# Side-chain swaps in a minibinder against a bacterial PH domain

The target is a bacterial PH domain from Actinomycetota, possibly one domain of a larger protein. Its binding site comprises a lysine- and arginine-rich strand, the adjoining loop residues and a nearby helix.

Target sequence: MQEDAELILKKVLIKSRRWRRGDVFIFSDRIVTTTQEESRTLKIAGLKRIARSKKVFTGLRLTIDGDDGRLEIRGLTSANAARAQSIISRIARATQE

Starting minibinder, 63 residues: SEREEGGRLRLSIVREVMVGGGLVVYSLELIQPPGMSRAEARRELRRHAAEVERQVREVRAQQ

A model of the two together, with the target as the first chain:
Amino acid sequence: MQEDAELILKKVLIKSRRWRRGDVFIFSDRIVTTTQEESRTLKIAGLKRIARSKKVFTGLRLTIDGDDGRLEIRGLTSANAARAQSIISRIARATQE
Amino acid sequence: SEREEGGRLRLSIVREVMVGGGLVVYSLELIQPPGMSRAEARRELRRHAAEVERQVREVRAQQ
């Protein structure tokens, strides 16, 4: 049975050891990142912090920290970064119940 | 906060909101670009900060 993502961020920059282009899939219980070299999964249940950092005229970064490690994403529009932060926060809040 | 580096204004705003599922952080920074006045730089930061302030108020109101 196929699961639909809540949000898909296409062609963004994802940091592992260095920045690589890839996609981010936000599901109801996890965040999955896929680059040409690797895929990672972060469970939302263990998420501790989600941060949106913006340098006006330069760009923004979305940083997600939790029990499964740190995920850093760049190359986002302001709208997509806000949507991702909102969706992840909503899911994390609901999971606490 | 506000500081100067090499004659250029650096402005930053950080807002943190604790919600049931963890910490939500909004960080906004502006380094005064060449050719922009200090007044213009402050106005630009305020424009972006207004959106952050609305988002923080909404999150706090939903708790």
């Amino acid at each position: 049975m196929q699961e639909d993502a809540e949000l898909i961020l296409k062609k963004v920059l994802i940091k592992s050891r260095r920045w690589r282009r890839g996609d981010v899939f936000i599901f109801s219980d996890r965040i999955v990142t896929t680059t040409q070299e690797e895929s990672r999964t972060l469970k939302i249940a263990g998420l501790k912090r989600i941060a949106r950092s913006k340098k006006v005229f330069t760009g923004l970064r979305l940083t997600i920290d939790g029990d499964d490690g740190r995920l850093e994403i760049r190359g986002l529009t302001s709208a997509n970064a806000a949507r991702a932060q909102s969706i992840i926060s909503r899911i994390a809040r609901a999971t606490q119940e | 906060s506000e500081r100067e580096e090499g004659g250029r204004l650096r402005l930053s705003i950080v807002r943190e909101v604790m919600v049931g599922g963890g910490l939500v952080v909004y960080s906004l920074e502006l380094i005064q670009p060449p050719g922009m006045s200090r007044a213009e730089a402050r106005r630009e930061l305020r424009r972006h900060a207004a959106e952050v302030e609305r988002q923080v108020r909404e999150v706090r109101a939903q708790q």

Strand 3 of the binder pairs through backbone hydrogen bonds with the target from K48 to V56, and the binder's helix lies alongside. Nothing here is measured in a laboratory: both structures and outcomes are computed. Each step makes one or more swaps in the current lead, the best design so far, and is judged against it.

## Step 1: G20H + Q55A

Binder loop residue G20 grazes target Q96, while Q55 in the binder's helix hydrogen-bonds to target R52. What does G20H + Q55A do?

Prediction: The variant is a better predicted binder and becomes the current lead. H20 rests against target R93, and A55 hardly reaches R52. The new loop contact may outweigh the lost hydrogen bond, though this step cannot separate the swaps.

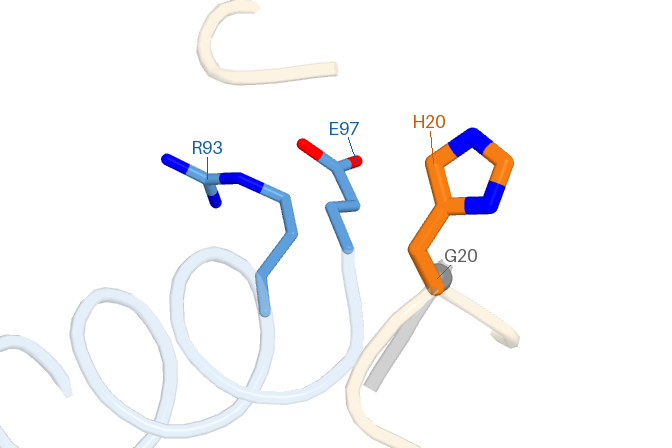
G20H beside target R93 and E97, with the old side chain gray, the new one orange and target residues blue. In every panel, a dashed line is a polar contact in that particular model; the discussion ignores those that don't recur across predictions.

## Step 2: V25M

V25, in binder strand 3, lies against target R49 and A51 and shares backbone hydrogen bonds with I50 and R52. How does V25M fare?

Prediction: Predicted affinity is far lower, so valine stays. The variant cannot be placed reliably on the target, leaving no contacts to interpret. Valine's preference for strands may matter in this particular design.

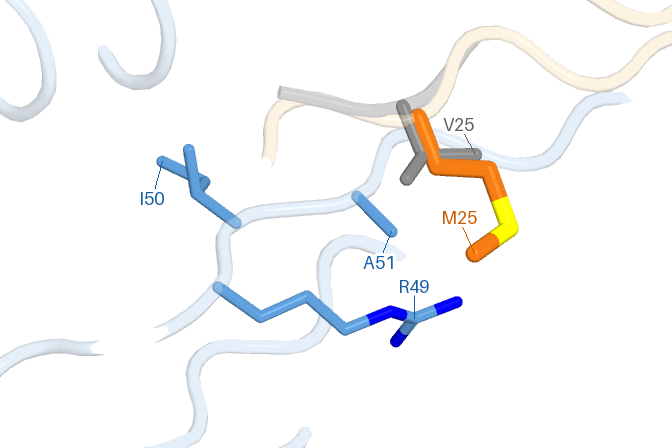
V25M laid onto the current lead's pose, with target R49, I50 and A51.

## Step 3: V24T + Y26R

On the same binder strand, V24 brushes target I50, Q85 and S89, and Y26 leans on target R52 and Q85. What follows from V24T + Y26R?

Prediction: The modelled interface deteriorates sharply, and both swaps are dropped. No trustworthy bound arrangement emerges. Arginine might be repelled by target R52, and threonine adds polarity near I50, so either could be responsible.

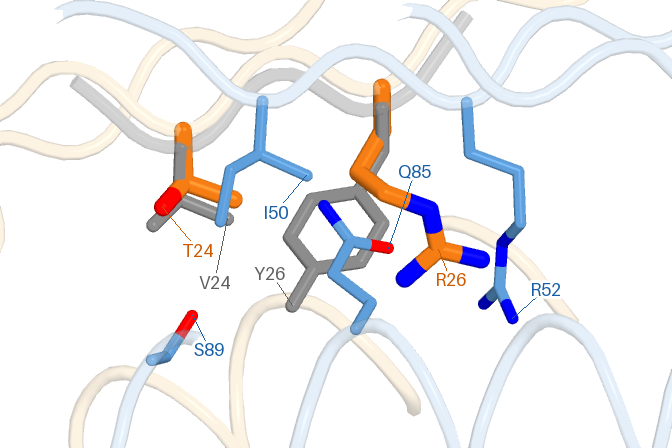
V24T + Y26R with target I50, R52, Q85 and S89.

## Step 4: Y26L

Y26L replaces the binder tyrosine that contacts target R52 and Q85 with a smaller, aliphatic residue. What is the effect?

Prediction: The predicted effect is strongly positive, and Y26L is carried forward. Leucine keeps the contact with R52 but not Q85. Binder S27 now hydrogen-bonds to target S53, binder L28 meets target V56, and target K54 trades a hydrogen bond with binder H48 for a salt bridge with binder E51. A compact nonpolar side chain probably lets the strand settle better.

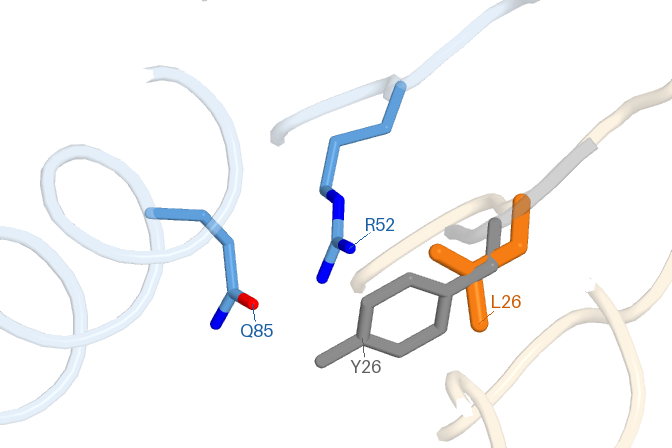
Y26L with target R52 and Q85.

## Step 5: A39E

A39, in the binder's helix, has no lasting contact with the target. How does A39E compare with the current lead?

Prediction: Predicted affinity is about the same, and the swap is not kept. Glutamate also finds no steady partner, presumably sitting too far from the target's positive charges.

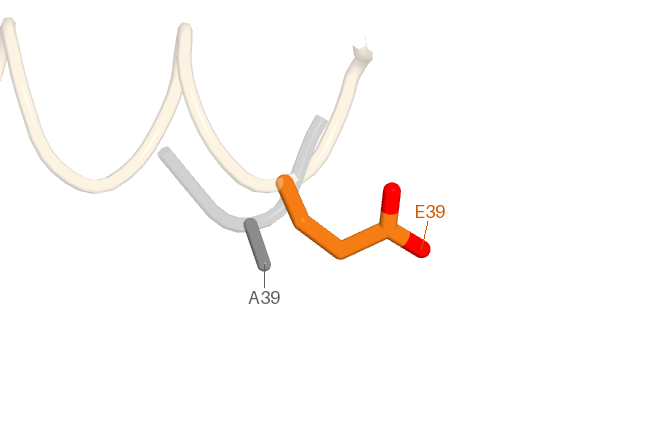
A39E, with no target residue close enough to draw.

## Step 6: L26Q

Binder L26 rests against target R52. What happens when L26Q puts a polar amide there?

Prediction: This is a much poorer predicted binder, so leucine remains. Q26 still touches R52 and hydrogen-bonds to both it and target Q85, but binder Q62 loses its contacts with target Q85 and S86. The new bonds may not repay those losses and the cost of stripping water from the amide.

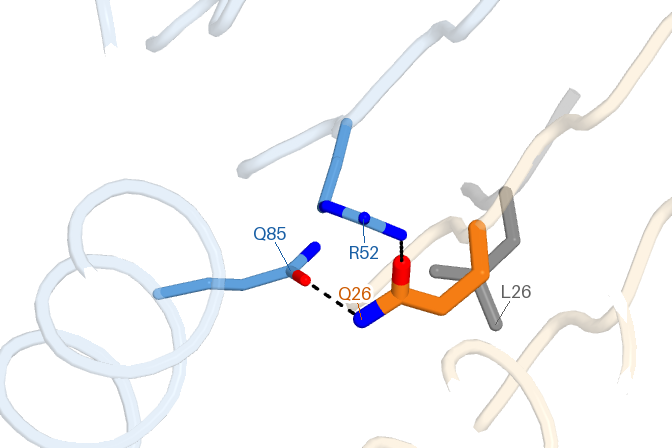
L26Q with target R52 and Q85.

## Step 7: G22I

G22, early in binder strand 3, only skims target K48. What does G22I change?

Prediction: The modelled interface improves, and G22I joins the current lead. Isoleucine nestles against target L47, K48, R49 and I50. Binder Q62 gains a hydrogen bond to target S89, while binder L23 loses contact with target R49. The branched side chain likely covers nonpolar surface that glycine leaves open, and may steady the strand.

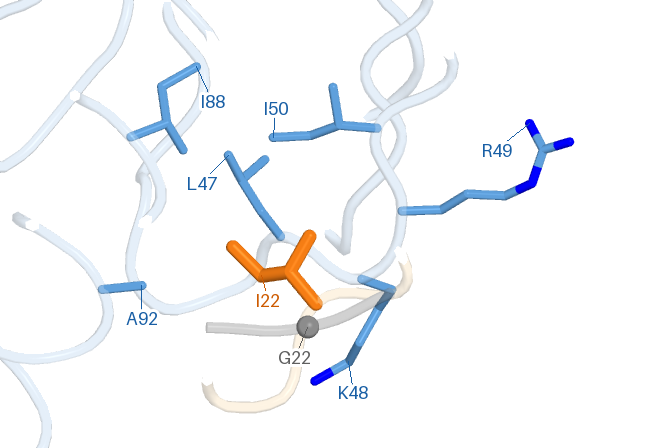
G22I among target L47, K48, R49, I50, I88 and A92.

## Step 8: A55Q

Binder A55 makes only glancing contact with target R52. What comes of restoring glutamine with A55Q?

Prediction: The predicted effect is neutral, and alanine stays. Q55 now hydrogen-bonds to target S78, while binder E51 loses its salt bridge to target K54, changes that may cancel. This hints that G20H supplies the gain in step 1, although the surrounding sequence now differs.

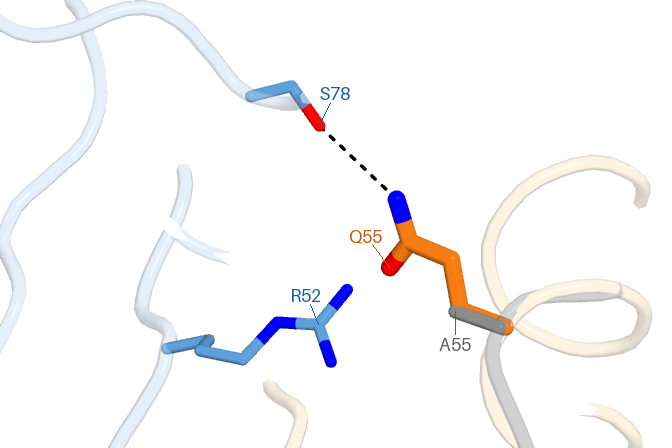
A55Q with target R52 and S78.

## Step 9: P33W

Binder loop residue P33 sits against target F57. How does P33W affect the design?

Prediction: Predicted affinity holds roughly level, so proline is retained. Tryptophan contacts the same F57 and gains no other partner, suggesting that its extra surface goes largely unused.

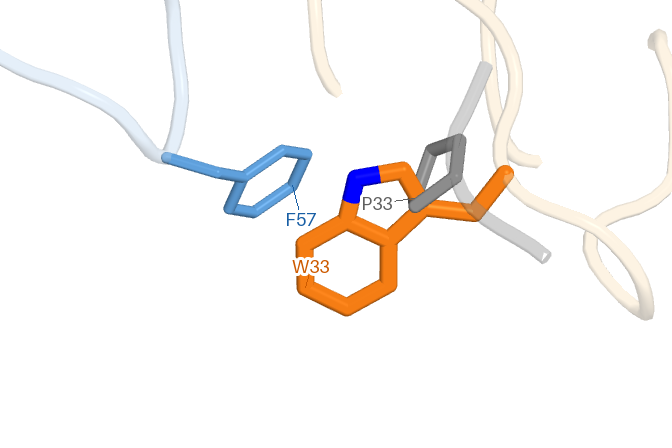
P33W beside target F57.

## Step 10: I22V + A55T

Binder I22 covers target L47 through I50, and binder A55 grazes target R52. What results from I22V + A55T?

Prediction: Predicted affinity is lower, and neither swap is kept. V22 retains only L47, while T55 still scarcely meets R52. Among other shifts, binder H20 loses a backbone hydrogen bond to target Q96, and binder E29 its salt bridge to target K55. Reduced packing at binder position 22 is a plausible cause, but threonine could contribute.

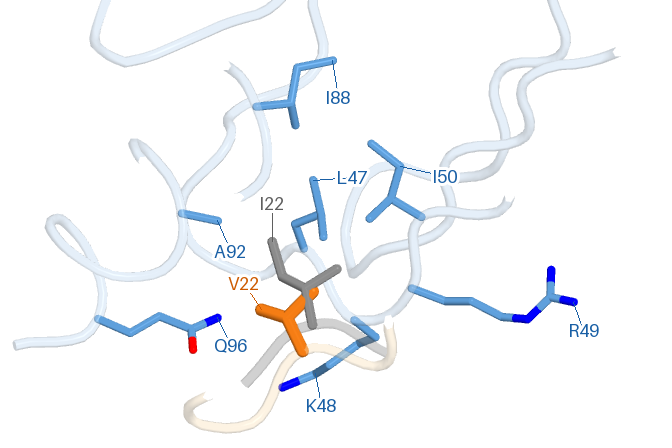
I22V with nearby target residues, including L47, I50, A92 and Q96.

## Step 11: L26G + L30D

In binder strand 3, L26 contacts target R52, and L30 contacts target V56 and F57. Where does L26G + L30D rank?

Prediction: The predicted effect is strongly negative, and both leucines stay. G26 all but loses R52. D30 touches target K55, V56 and F57 and hydrogen-bonds to the backbone of the latter two. Glycine may loosen the strand, and aspartate may pay for placing charge beside nonpolar residues; their shares are unknown.

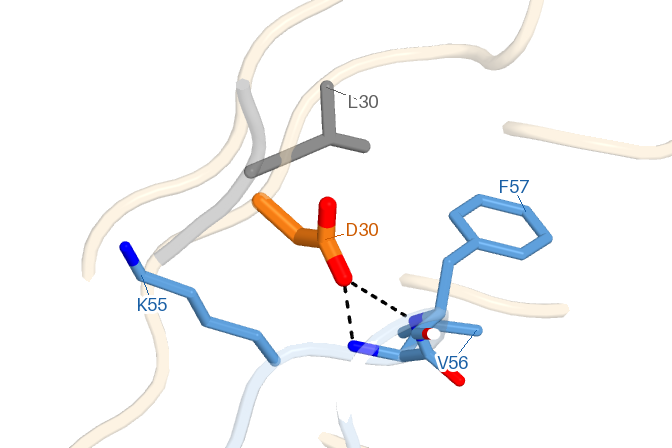
L30D with target K55, V56 and F57.

## Step 12: I13M + L45Y

Neither I13, in binder strand 2, nor L45, in its helix, consistently touches the target. What does I13M + L45Y do?

Prediction: The pair makes a better predicted binder, and both swaps are carried forward. Neither new residue engages the target steadily, and binder E29 loses its salt bridge to target K55, so the contacts do not explain the gain. A change in the binder's own packing is one possibility.

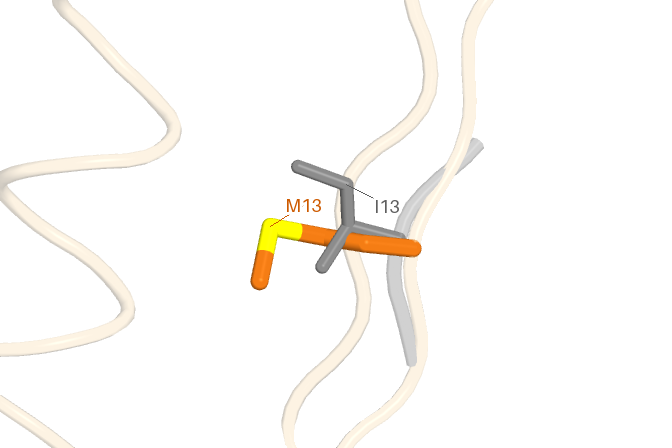
I13M, with no target residue near enough to show.

## Step 13: L30I

Binder L30 lies against target V56 and F57. What is the effect of moving its branch point with L30I?

Prediction: The modelled interface is about as good as before, and leucine remains. Isoleucine meets the same residues, so this nonpolar patch seems to accept either shape.

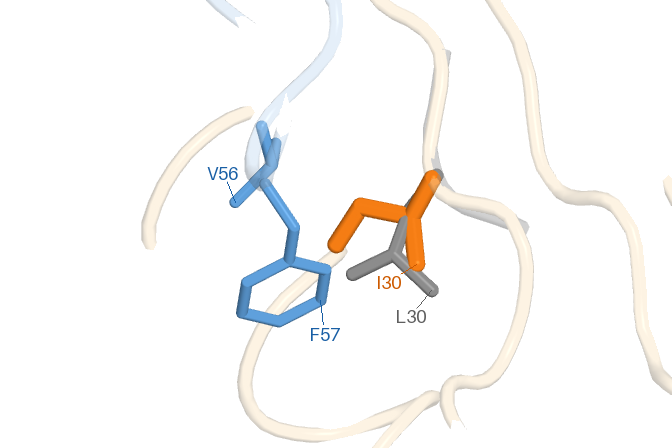
L30I with target V56 and F57.

## Step 14: E44V + A55D

In the binder's helix, E44 brushes target F57 and A55 brushes target R52. How does E44V + A55D fare?

Prediction: There is little change in predicted affinity, and the current lead stands. V44 lightly touches target V56 and F57, while D55 forms a salt bridge with R52. Competition from water may leave that ion pair with little net value.

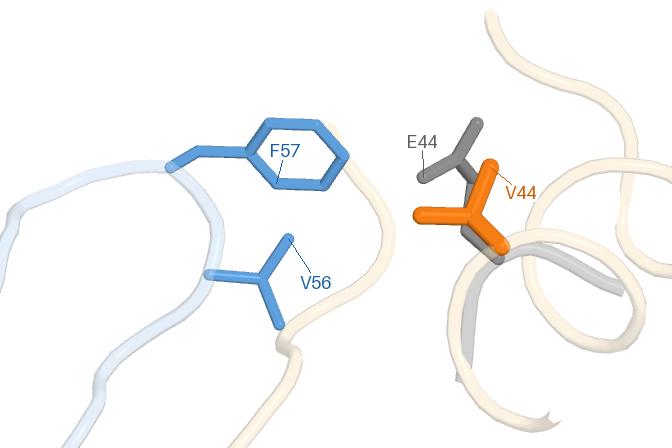
E44V with target V56 and F57.

## Step 15: V25M

Binder V25 still contacts target R49 and A51 and pairs with the backbone of I50 and R52. What does V25M do in the current lead?

Prediction: This time the predicted effect is neutral, and valine is retained. Methionine preserves the backbone bonds and the A51 contact, though not the one with R49. The swaps adopted since step 2 perhaps secure the strand enough to tolerate it.

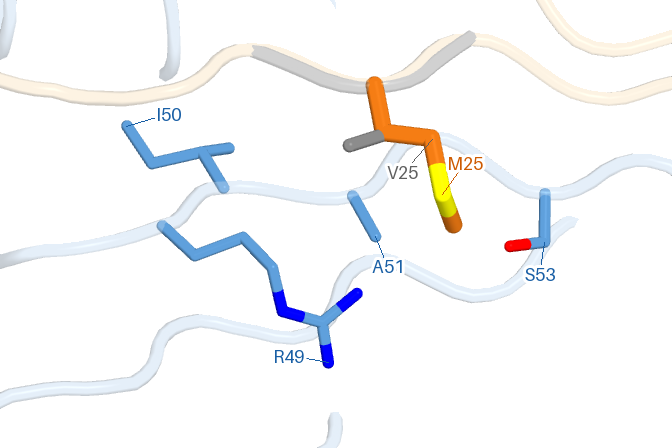
V25M with target R49, I50, A51 and S53.

## Step 16: H20I + H48N

Binder H20 rests on target A92 and R93 and makes a backbone hydrogen bond to Q96. In the binder's helix, H48 hydrogen-bonds to target K54 and touches V56. What follows from H20I + H48N?

Prediction: The result is a far poorer predicted binder, so both histidines stay. The variant's position on the target is too uncertain to give contacts. The swaps may weaken separate supports for the paired strand, but neither is tested alone.

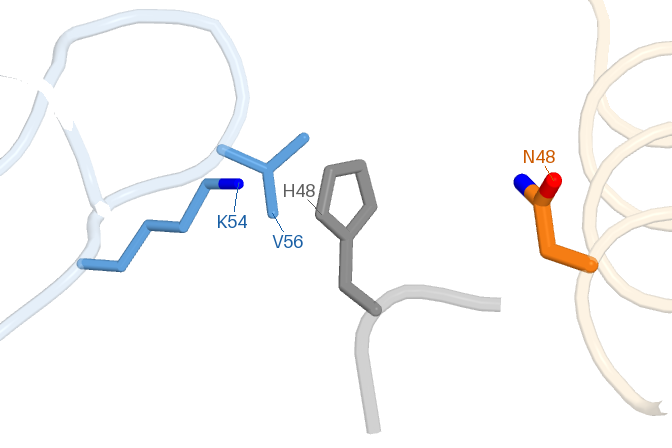
H48N laid onto the current lead's pose, with target K54 and V56.

## Step 17: E44V

Binder E44 just reaches target F57. What does E44V do by itself?

Prediction: Predicted affinity is essentially unchanged, and the swap is set aside. Valine again only skims target V56 and F57, probably burying too little surface to matter. With step 14, this suggests that A55D is also roughly neutral.

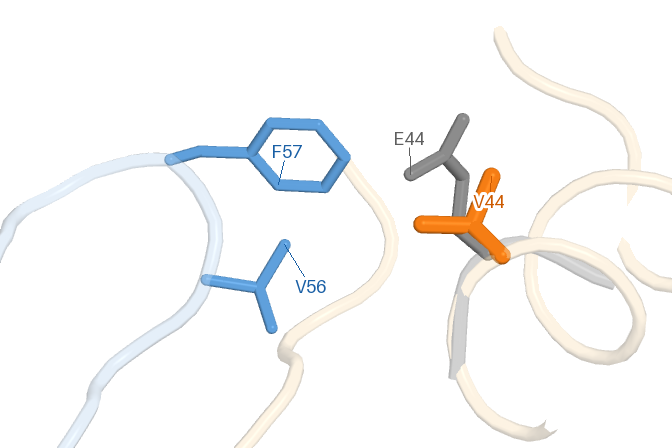
E44V beside target V56 and F57.

## Step 18: S27W

S27, in binder strand 3, pairs with the backbone of target R52 and K54 and hydrogen-bonds to S53. How does S27W compare?

Prediction: The modelled interface neither improves nor deteriorates appreciably, and serine stays. Tryptophan keeps the backbone pairing and lies across target S53 and K55, which may compensate for the lost hydrogen bond.

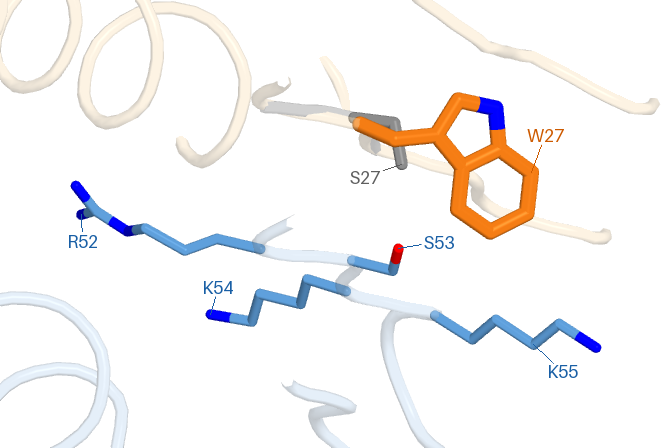
S27W with target R52, S53, K54 and K55.

## The resulting design

The best design is the one from step 12, carrying I13M + G20H + G22I + Y26L + L45Y + Q55A. It is a far better predicted binder than the start, with a confidently modelled interface.

Final sequence: SEREEGGRLRLSMVREVMVHGILVVLSLELIQPPGMSRAEARREYRRHAAEVERAVREVRAQQ

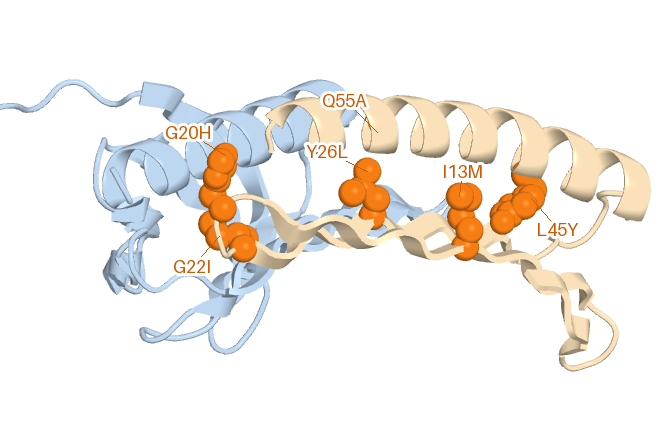
The whole final complex, with the target pale blue, the binder pale orange and side chains that differ from the start as orange spheres.

## What this target wants from a binder

The predictions favor a strand whose positions 23, 25, 27 and 29 pair with the target backbone from K48 to V56. Side chains there have some freedom: serine or tryptophan serves at 27, while valine is the safer choice at 25, where tolerance of methionine depends on the rest of the design.

The clearest preferences are for aliphatic residues along that strand: isoleucine at 22 against target L47 and I50, leucine at 26 against target R52, and leucine or isoleucine at 30 against target V56 and F57. Around them, the best design has binder H20 and Q62 on the target helix, and binder H48 and E51 at target K54. Binder M13 and Y45 are favored as a pair, for reasons that remain unclear.

The predictions argue against tyrosine or glutamine at binder position 26 and glycine at 22. They also disfavor V24T + Y26R, I22V + A55T, L26G + L30D and H20I + H48N, each judged only as a pair. Extra bulk at binder position 33, valine at 44 and negative charge at 39 or 55 bring no clear predicted gain, even though the site is rich in positive charge.